# Redesigning a minibinder against an Inhella chalcone isomerase domain protein

The target is a chalcone isomerase domain-containing protein from Inhella, and the sequence used here may be just one domain of it.

Target sequence: MSCKSPWSRREALGAVLLAALSPAVRSQPALEPLPEWPLRAQARFRVFGLHVYDARLYAPQALDAQRWPEQPFALELEYARDLKGERIADRSLEEMQRQGELPAAQAQAWLAAMRATFPDVRAGDRLRGVHEPERGARFWFNGKPRGEPLAADFSRRFFGIWLHPATSASDLRRRLLGL

The site has three parts. Target residues Val47, Phe48, Gly49 and Leu50 form a hydrophobic turn between strands, with Arg81 nearby. A helix presents the charged Arg91, Glu94 and Arg98, and the N-terminal segment offers Pro6 and Trp7.

The binder has 74 residues, arranged as two helices joined by a loop.

Starting binder: MSKKEEVYKEMDYLIEMFGMALKMYGEELQEVKDGAKAGEDKEEVKEYYEDTVSALGDGIAEFERKFTKALKEL

Backbone model:
């Protein structure tokens, strides 16, 4: 990836980056049969100073801090770094467990499903999850459907990683919910 | 899950995420070297280096605070 020179990207990450990165520059819409919901929020996620991903929340209506489990939305992560899908899945389960006890059999089943669904990612890759309250979760990787749909109870717990009050990333949660 | 088991899980998280961050800081410093080698503007190379090291310093301080807190909860 010669096209990811930090010199250009670093300068573009200022205030101009958001304005300069119009959807027209990306070929996402041609490859993704995604809901066309407006962008509601976006935020950069950092851990120990390191930029891990940019999160973008799309929804037909602004999310409510308490009613979001009953609202449809999409959360797209654009990764800034390479991560193994297996580690993404393992970490996701641990973050889901922060929300409360999870029966061991259910945790094992959800981990297996996430390991089957989440790909290895490289910097610039996008993983989008769509939450539909009655239908559950579906995922797209770089605009292509990924894995099988997952149940509604999984979807509420999974998106609680970012939106539940127990999240390890409270600043990210506040930005995504407009709090 | 017991209180101590929750703390051990938090410590595992902190160790794993800090290790990943350090690896990625190494990659950023490689980009500093590559920029210098490619003849990028010297002031821009210096700024990128200083920003990277500053962020790493903040990351070390964050890790120390969180891991020390976890140790105290045991």
């Amino acid at each position: 990836m010669s096209c990811k020179s930090p010199w250009s990207r670093r300068e573009a990450l200022g205030a101009v980056l958001l304005a300069a990165l119009s959807p027209a520059v990306r070929s996402q819409p041609a490859l993704e049969p995604l809901p066309e919901w407006p962008l509601r929020a976006q935020a950069r996620f950092r851990v120990f100073g390191l930029h891990v991903y940019d999160a973008r929340l799309y929804a037909p209506q602004a999310l409510d801090a308490q009613r979001w489990p009953e609202q449809p939305f999409a959360l797209e992560l654009e990764y800034a770094r390479d991560l193994k899908g297996e580690r993404i899945a393992d970490r996701s389960l641990e973050e889901m467990q922060r929300q409360g006890e999870l029966p061991a059999a259910q945790a094992q089943a959800w981990l297996a499903a996430m390991r089957a669904t989440f790909p290895d990612v490289r910097a610039g890759d996008r993983l989008r999850g769509v939450h539909e309250p009655e239908r559950g979760a579906r995922f797209w990787f770089n605009g292509k459907p990924r894995g099988e749909p997952l149940a509604a109870d999984f979807s509420r717990r999974f998106f609680g990683i970012w939106l539940h009050p127990a999240t390890s990333a409270s600043d990210l949660r506040r930005r995504l919910l407009g709090l | 899950m017991s209180k101590k088991e929750e703390v051990y899980k938090e410590m595992d998280y902190l160790i794993e995420m800090f290790g990943m961050a350090l690896k990625m800081y190494g990659e950023e410093l490689q980009e500093v070297k590559d920029g210098a080698k490619a003849g990028e503007d010297k002031e821009e190379v210096k700024e990128y280096y200083e920003d990277t090291v500053s962020a790493l310093g903040d990351g070390i301080a964050e890790f120390e605070r969180k891991f020390t807190k976890a140790l105290k909860e045991l």

At the outset, binder residues Met17, Phe18, Glu62 and Phe63 surround target Phe48, while Ala21, Met24 and Tyr25 lie against target Leu50. The binder's Glu10, Glu16 and Glu28 pair with target arginines, and its Glu40, Val45 and Tyr48 meet target Trp7.

Nothing here has been made or assayed, so all structures and binding effects are predictions. Each mutant carries one replacement and is compared with the incumbent, the best design so far.

## A21E

Replacing Ala21 in the first helix with glutamate makes the modelled interaction much weaker. The alanine rests against target Leu50, whereas the mutant cannot be placed reliably on the target. A longer, charged side chain probably lacks both room and a polar partner on this hydrophobic surface.

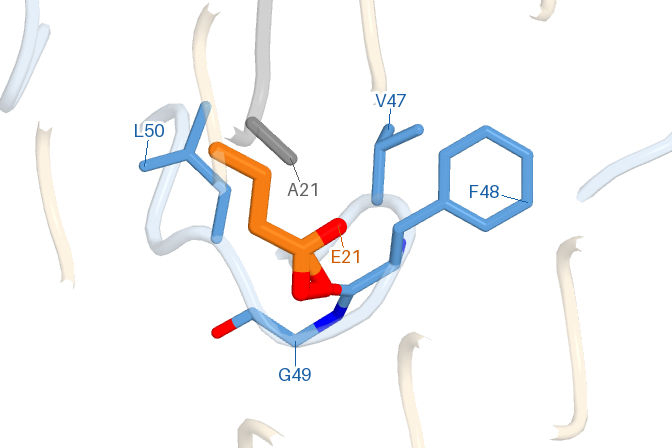
A21E beside target Val47, Phe48, Gly49 and Leu50, with the old side chain in gray, the new one in orange and target residues in blue. Here and below, any dashes link polar atoms that lie close in one sampled model; a bond that most other predictions lack is treated as absent in the text.

## E31I

With isoleucine for Glu31, further along the first helix, the modelled interaction is about the same. The glutamate touches target Pro6. Isoleucine reaches both Pro6 and Trp7, with a backbone hydrogen bond to the latter, and binder Met20 picks up target Arg87. A hydrocarbon side chain suits these rings, yet the added contacts bring no clear benefit.

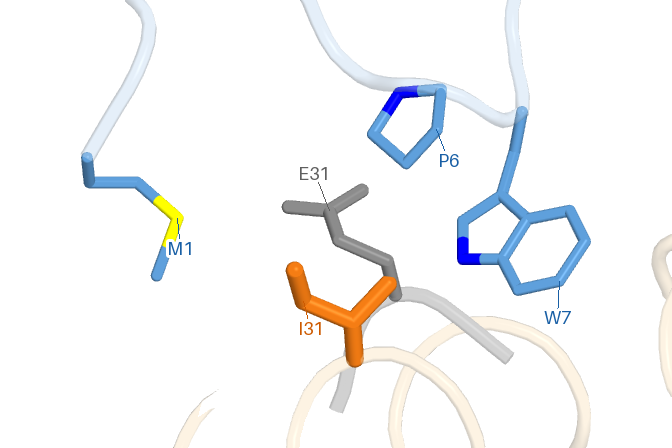
E31I with target Met1, Pro6 and Trp7.

## E62F

The modelled interaction weakens sharply when Glu62 in the second helix becomes phenylalanine. The glutamate both leans on target Phe48 and hydrogen-bonds to its backbone. A phenyl ring cannot supply that bond, which may be why the mutant finds no dependable binding position.

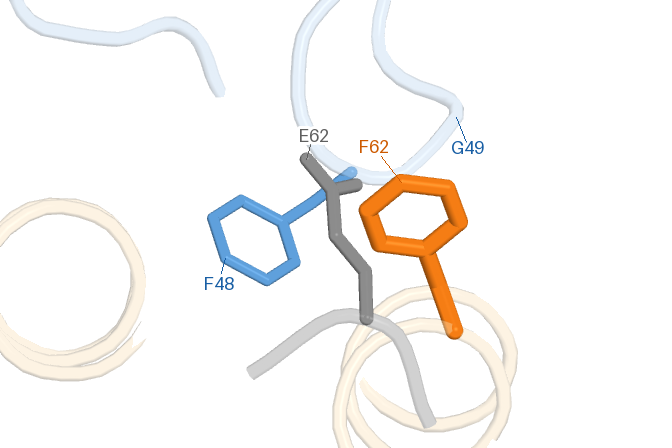
E62F next to target Phe48 and Gly49.

## I60V

Shortening Ile60 to valine leaves the modelled interaction essentially unchanged. Neither side chain makes lasting contact with the target from this spot on the second helix, so the interface has little reason to respond.

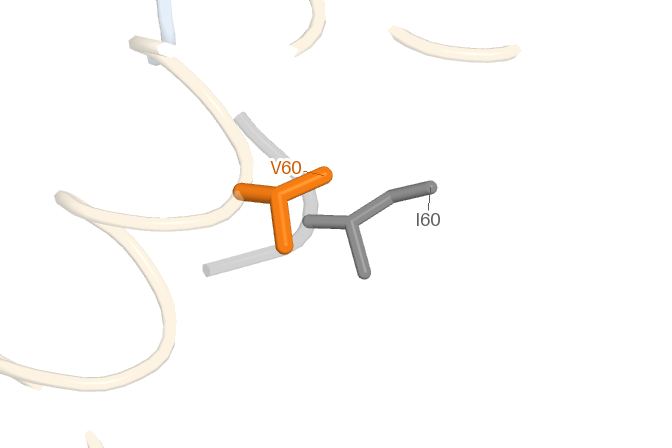
I60V, with no target residue near enough to be drawn.

## F63L

Leucine in place of Phe63, on the second helix, makes no real difference to the modelled interaction. Both side chains lie against target Phe48, so an aromatic ring appears optional.

The binder does shift. Its Lys9 reaches target Glu94, its Glu10 pairs with Arg91 and its Leu14 meets Phe48. Meanwhile, binder Tyr25 lets go of target Leu50, and binder Glu28 loses its salt bridge to Arg81. These gains and losses may roughly cancel.

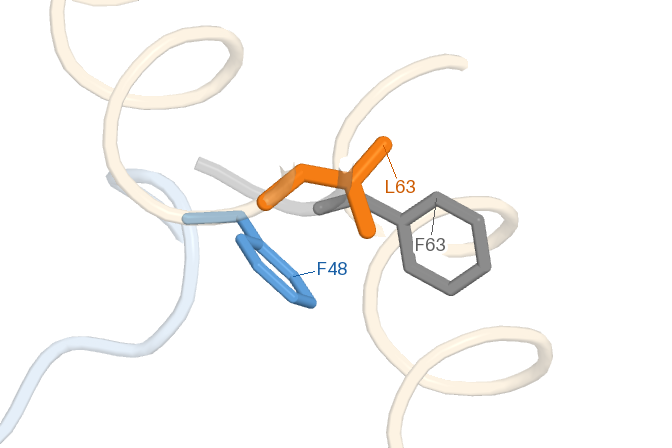
F63L beside target Phe48.

## F63W

Tryptophan at the same position gives a weaker modelled interaction. Where phenylalanine sits against target Phe48, this mutant yields no trustworthy complex. Since leucine is tolerated, the likely problem is that the larger indole ring crowds the space.

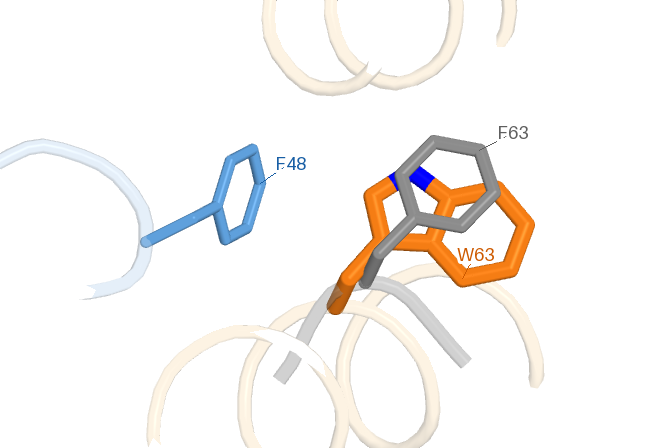
F63W beside target Phe48.

## E62M

Changing Glu62 to methionine weakens the modelled interaction, and the binder's placement again becomes uncertain. Methionine is flexible and close to glutamate in size, so bulk alone is an unlikely explanation. Like phenylalanine, it lacks the carboxylate that can accept a hydrogen bond from the backbone of target Phe48.

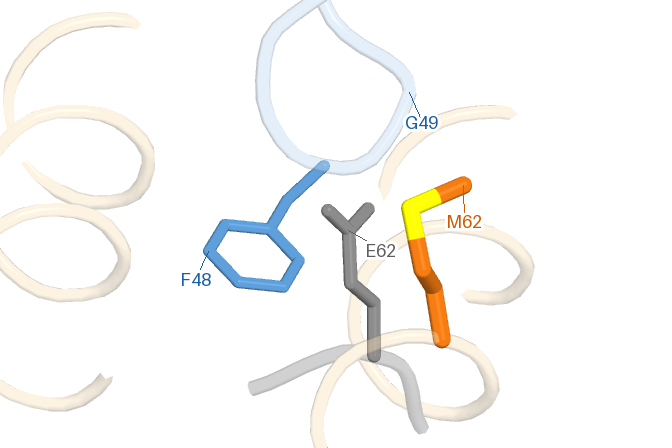
E62M next to target Phe48 and Gly49.

## E40H

The modelled interaction gets stronger when histidine replaces Glu40 in the loop between the helices. Both residues touch target Trp7, and in the mutant binder Tyr48 also reaches target Ser5. A flat, largely neutral imidazole is plausibly a better neighbor for the tryptophan ring than a carboxylate is. E40H becomes the incumbent.

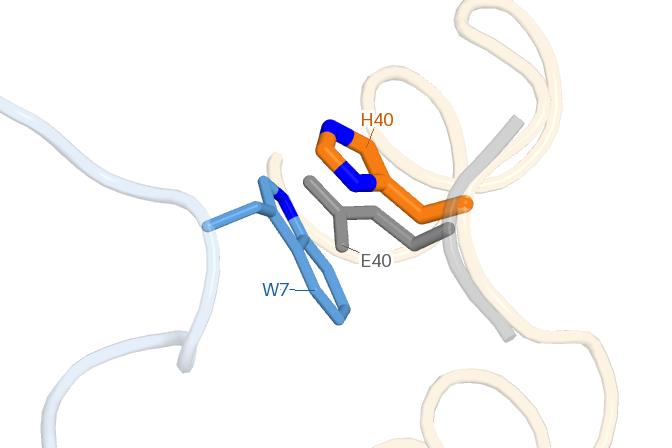
E40H at target Trp7, with the old binder superimposed on the new pose.

## M17W

Exchanging Met17 in the first helix for tryptophan leaves the modelled interaction about where it was. Methionine touches target Val47 and Phe48, and tryptophan extends that reach to Leu50, Val52, Arg81 and Leu83. Binder Lys9 and Glu10 also gain salt bridges to target Glu94 and Arg91, respectively.

However, binder Tyr25 loses its hydrogen bond to the target Leu50 backbone, and binder Glu31 loses a backbone hydrogen bond to Trp7. Those losses may offset the wider coverage, and the incumbent keeps methionine.

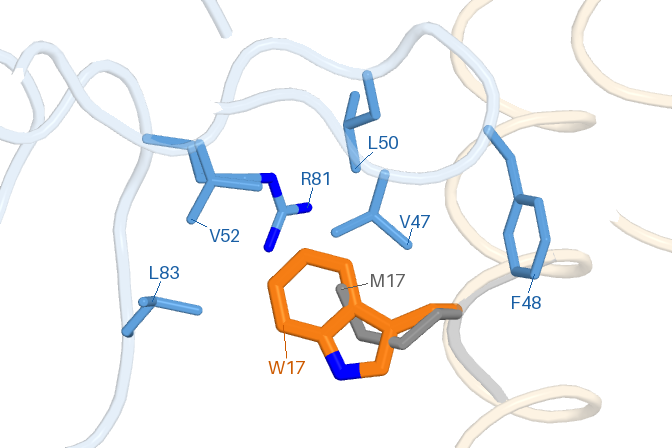
M17W among target Val47, Phe48, Leu50, Val52, Arg81 and Leu83, with the old binder superimposed on the new pose.

## G59A

Alanine for Gly59 in the second helix makes the modelled interaction much stronger. Glycine only grazes target Phe48 and Gly49, while the added methyl group presses against Phe48. It probably fills a small gap, and alanine also favors a helix more than glycine does.

The binder settles into a new position. Its Glu10 trades target Arg98 for Arg91, which brings it near the like-charged Glu94, and its Met20 meets target Leu50. The hydrogen bonds from binder Tyr25 to Leu50 and from binder Glu31 to Trp7 disappear. The benefit may therefore extend beyond the methyl's own contact. The incumbent now carries E40H and G59A.

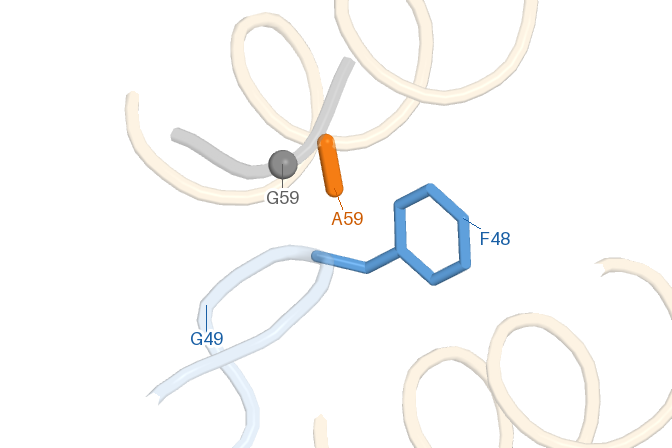
G59A next to target Phe48 and Gly49.

## E28Q

A stronger modelled interaction follows from turning Glu28, in the first helix, into glutamine. In the incumbent's current position, the glutamate forms a salt bridge with target Lys4. Glutamine gives this up and merely brushes target Cys3, but binder Glu31 and Tyr48 both gain hydrogen bonds to the backbone of target Ser5.

Releasing the lysine may let the target's N-terminal segment lie more comfortably against the binder. E28Q joins E40H and G59A in the incumbent.

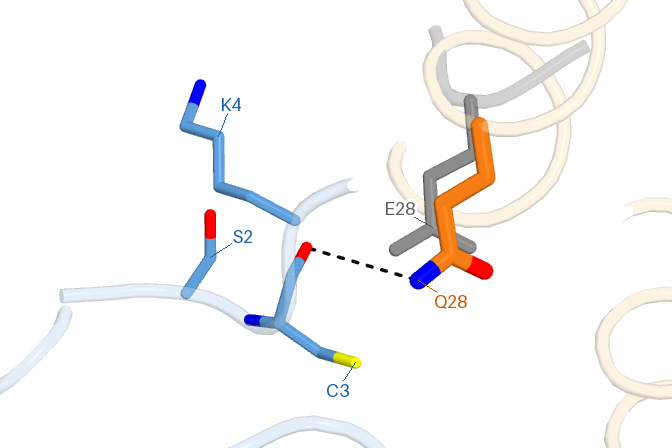
E28Q near target Ser2, Cys3 and Lys4.

## E62F

Made in this updated incumbent, the replacement of Glu62 by phenylalanine again leaves the modelled interaction far weaker. This time the contacts can be read: the ring lies against target Phe48, and binder Met20 gains target Leu83, but the hydrogen bond to the Phe48 backbone is gone. Together with the earlier mutants here, this suggests that hydrophobic contact cannot substitute for that bond.

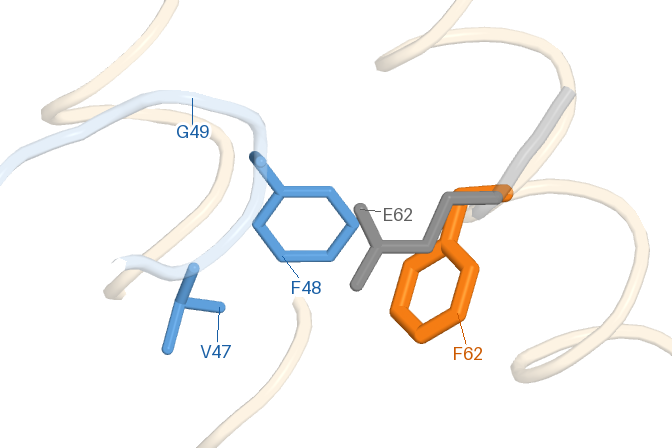
E62F with target Val47, Phe48 and Gly49.

## E31F

Phenylalanine at position 31 weakens the modelled interaction. The incumbent's Glu31 now hydrogen-bonds to both the side chain and the backbone of target Ser5. Phenylalanine instead spreads across target Cys3, Lys4, Ser5 and Pro6, with a backbone hydrogen bond to Trp7. Binder Tyr48 also loses its hold on target Lys4 and Ser5.

The earlier, neutral E31I came before these Ser5 bonds had formed, which may explain why removing the glutamate cost nothing then.

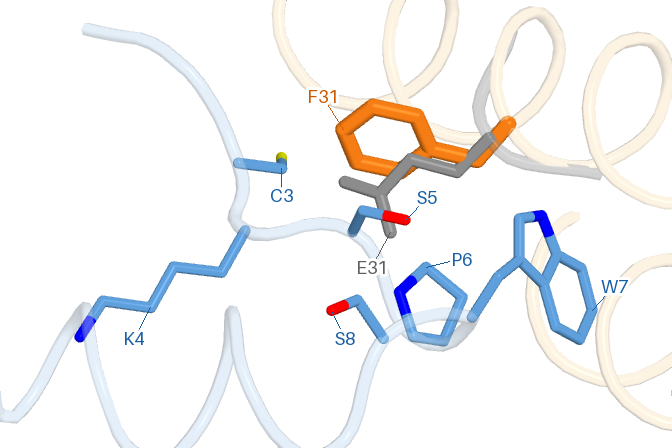
E31F along the target segment from Cys3 to Ser8.

## M24N

The modelled interaction holds steady when Met24 in the first helix becomes asparagine. The shorter, polar residue keeps the contact with target Leu50 and adds Lys4. Binder Gln28, Glu31 and Glu44 gain contacts with target Lys4, Ser2 and Pro6, respectively. Binder Glu10 no longer sits close to target Glu94, and binder Ala21 loses touch with Phe48. Position 24 seems not to need a long hydrophobic chain, though the incumbent retains one.

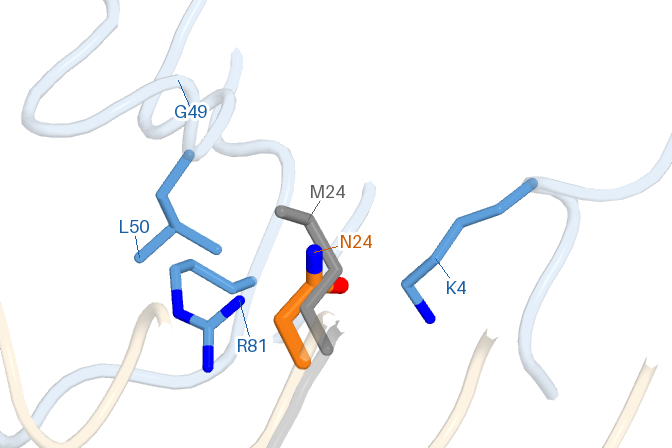
M24N with target Lys4, Gly49, Leu50 and Arg81.

## E6Y

Tyrosine for Glu6, near the start of the first helix, neither strengthens nor weakens the modelled interaction appreciably. Glutamate hardly reaches target Gln97, while tyrosine rests on target Glu94. A ring against a charged residue at the rim of the site apparently adds little, and Glu6 stays.

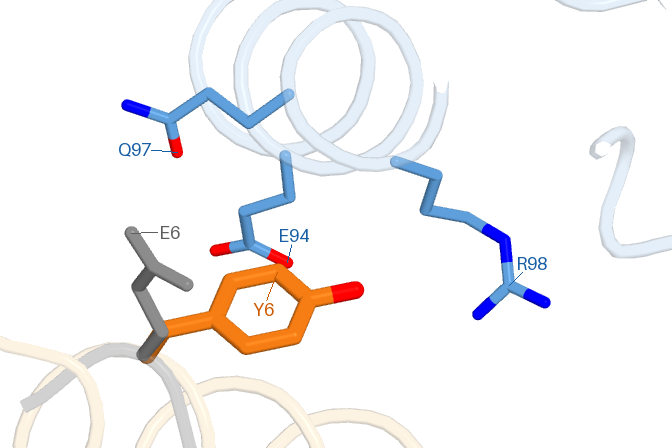
E6Y near target Glu94, Gln97 and Arg98.

## E10Q

Replacing Glu10 in the first helix with glutamine makes the modelled interaction much weaker. Glutamate forms a salt bridge with target Arg91 despite lying close to the negatively charged Glu94. Glutamine removes that repulsion but offers Arg91 only a neutral hydrogen bond. The charge pair evidently matters more than the repulsion, a contrast with position 28, where the same replacement helps.

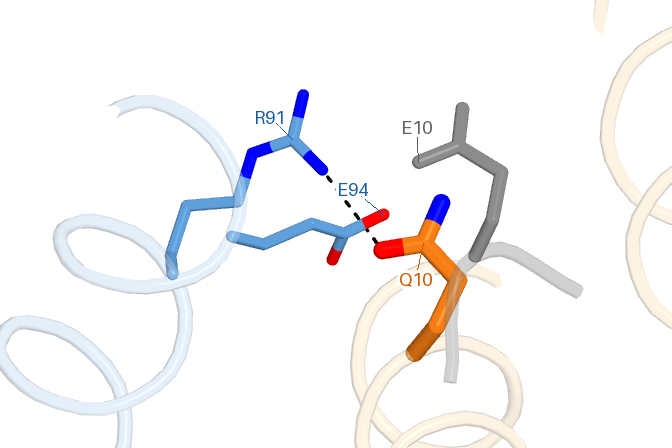
E10Q with target Arg91 and Glu94.

## E31L

With leucine instead of Glu31, the modelled interaction gets weaker. Leucine touches target Ser5 and Pro6 and makes a backbone hydrogen bond to Trp7, and binder Met17 gains target Val52. But the glutamate's hydrogen bonds to Ser5 vanish, as do the contacts of binder Tyr48 with target Lys4 and Ser5. Phenylalanine causes the same losses, which points to missing polar bonds more than to side-chain size.

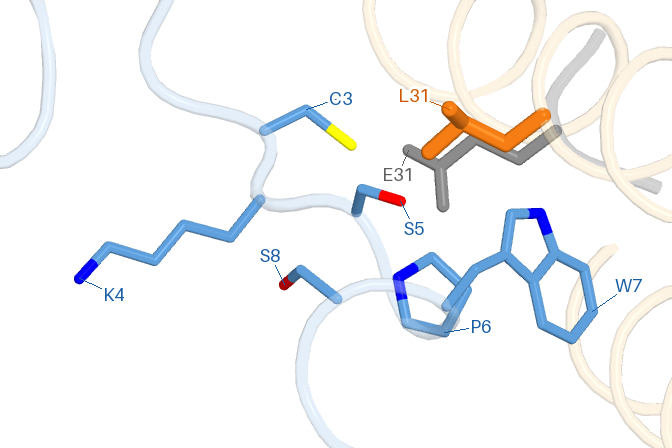
E31L along the target segment from Cys3 to Ser8.

## The resulting design

The best design combines E28Q, E40H and G59A. Its modelled interaction is much stronger than that of the starting binder, and its interface is predicted with confidence.

Final binder: MSKKEEVYKEMDYLIEMFGMALKMYGEQLQEVKDGAKAGHDKEEVKEYYEDTVSALGDAIAEFERKFTKALKEL

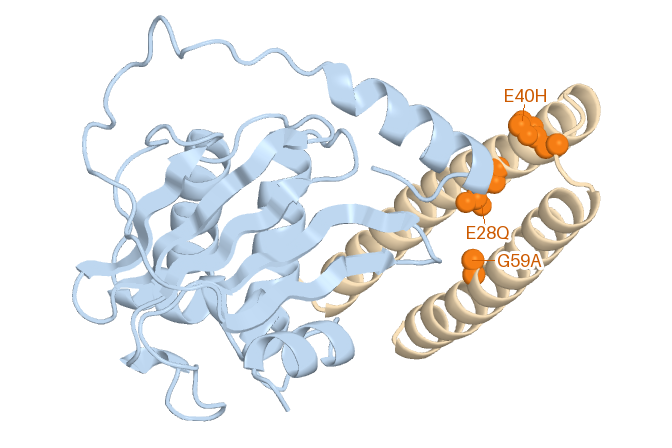
The whole final complex, with the target in pale blue, the binder in pale orange and the side chains that differ from the start as orange spheres.

## What this target wants from a binder

The predictions favor a close-fitting hydrophobic cradle for target Phe48, built from binder Leu14, Met17, Phe18, Ala21, Ala59 and Phe63, with Met20 and Met24 covering target Leu50. Position 59 prefers alanine to glycine, and position 63 accepts phenylalanine or leucine. Tryptophan at 63 and glutamate at 21 are best avoided, while extra bulk at 17 brings no predicted gain.

They also favor keeping particular binder glutamates. Glu62 hydrogen-bonds to the target Phe48 backbone, as Tyr25 does, and fares poorly when made hydrophobic. Glu10 appears to need its charge to pair with target Arg91. Glu31 is worth keeping once it and binder Tyr48 are hydrogen-bonded to target Ser5.

Elsewhere along the target's N-terminal segment, the models prefer histidine at binder position 40, beside Trp7, and neutral glutamine at 28. Positions 6, 24 and 60 tolerate the replacements tried. Above all, the predictions argue against giving up a well-placed polar bond merely to cover more of the target's surface.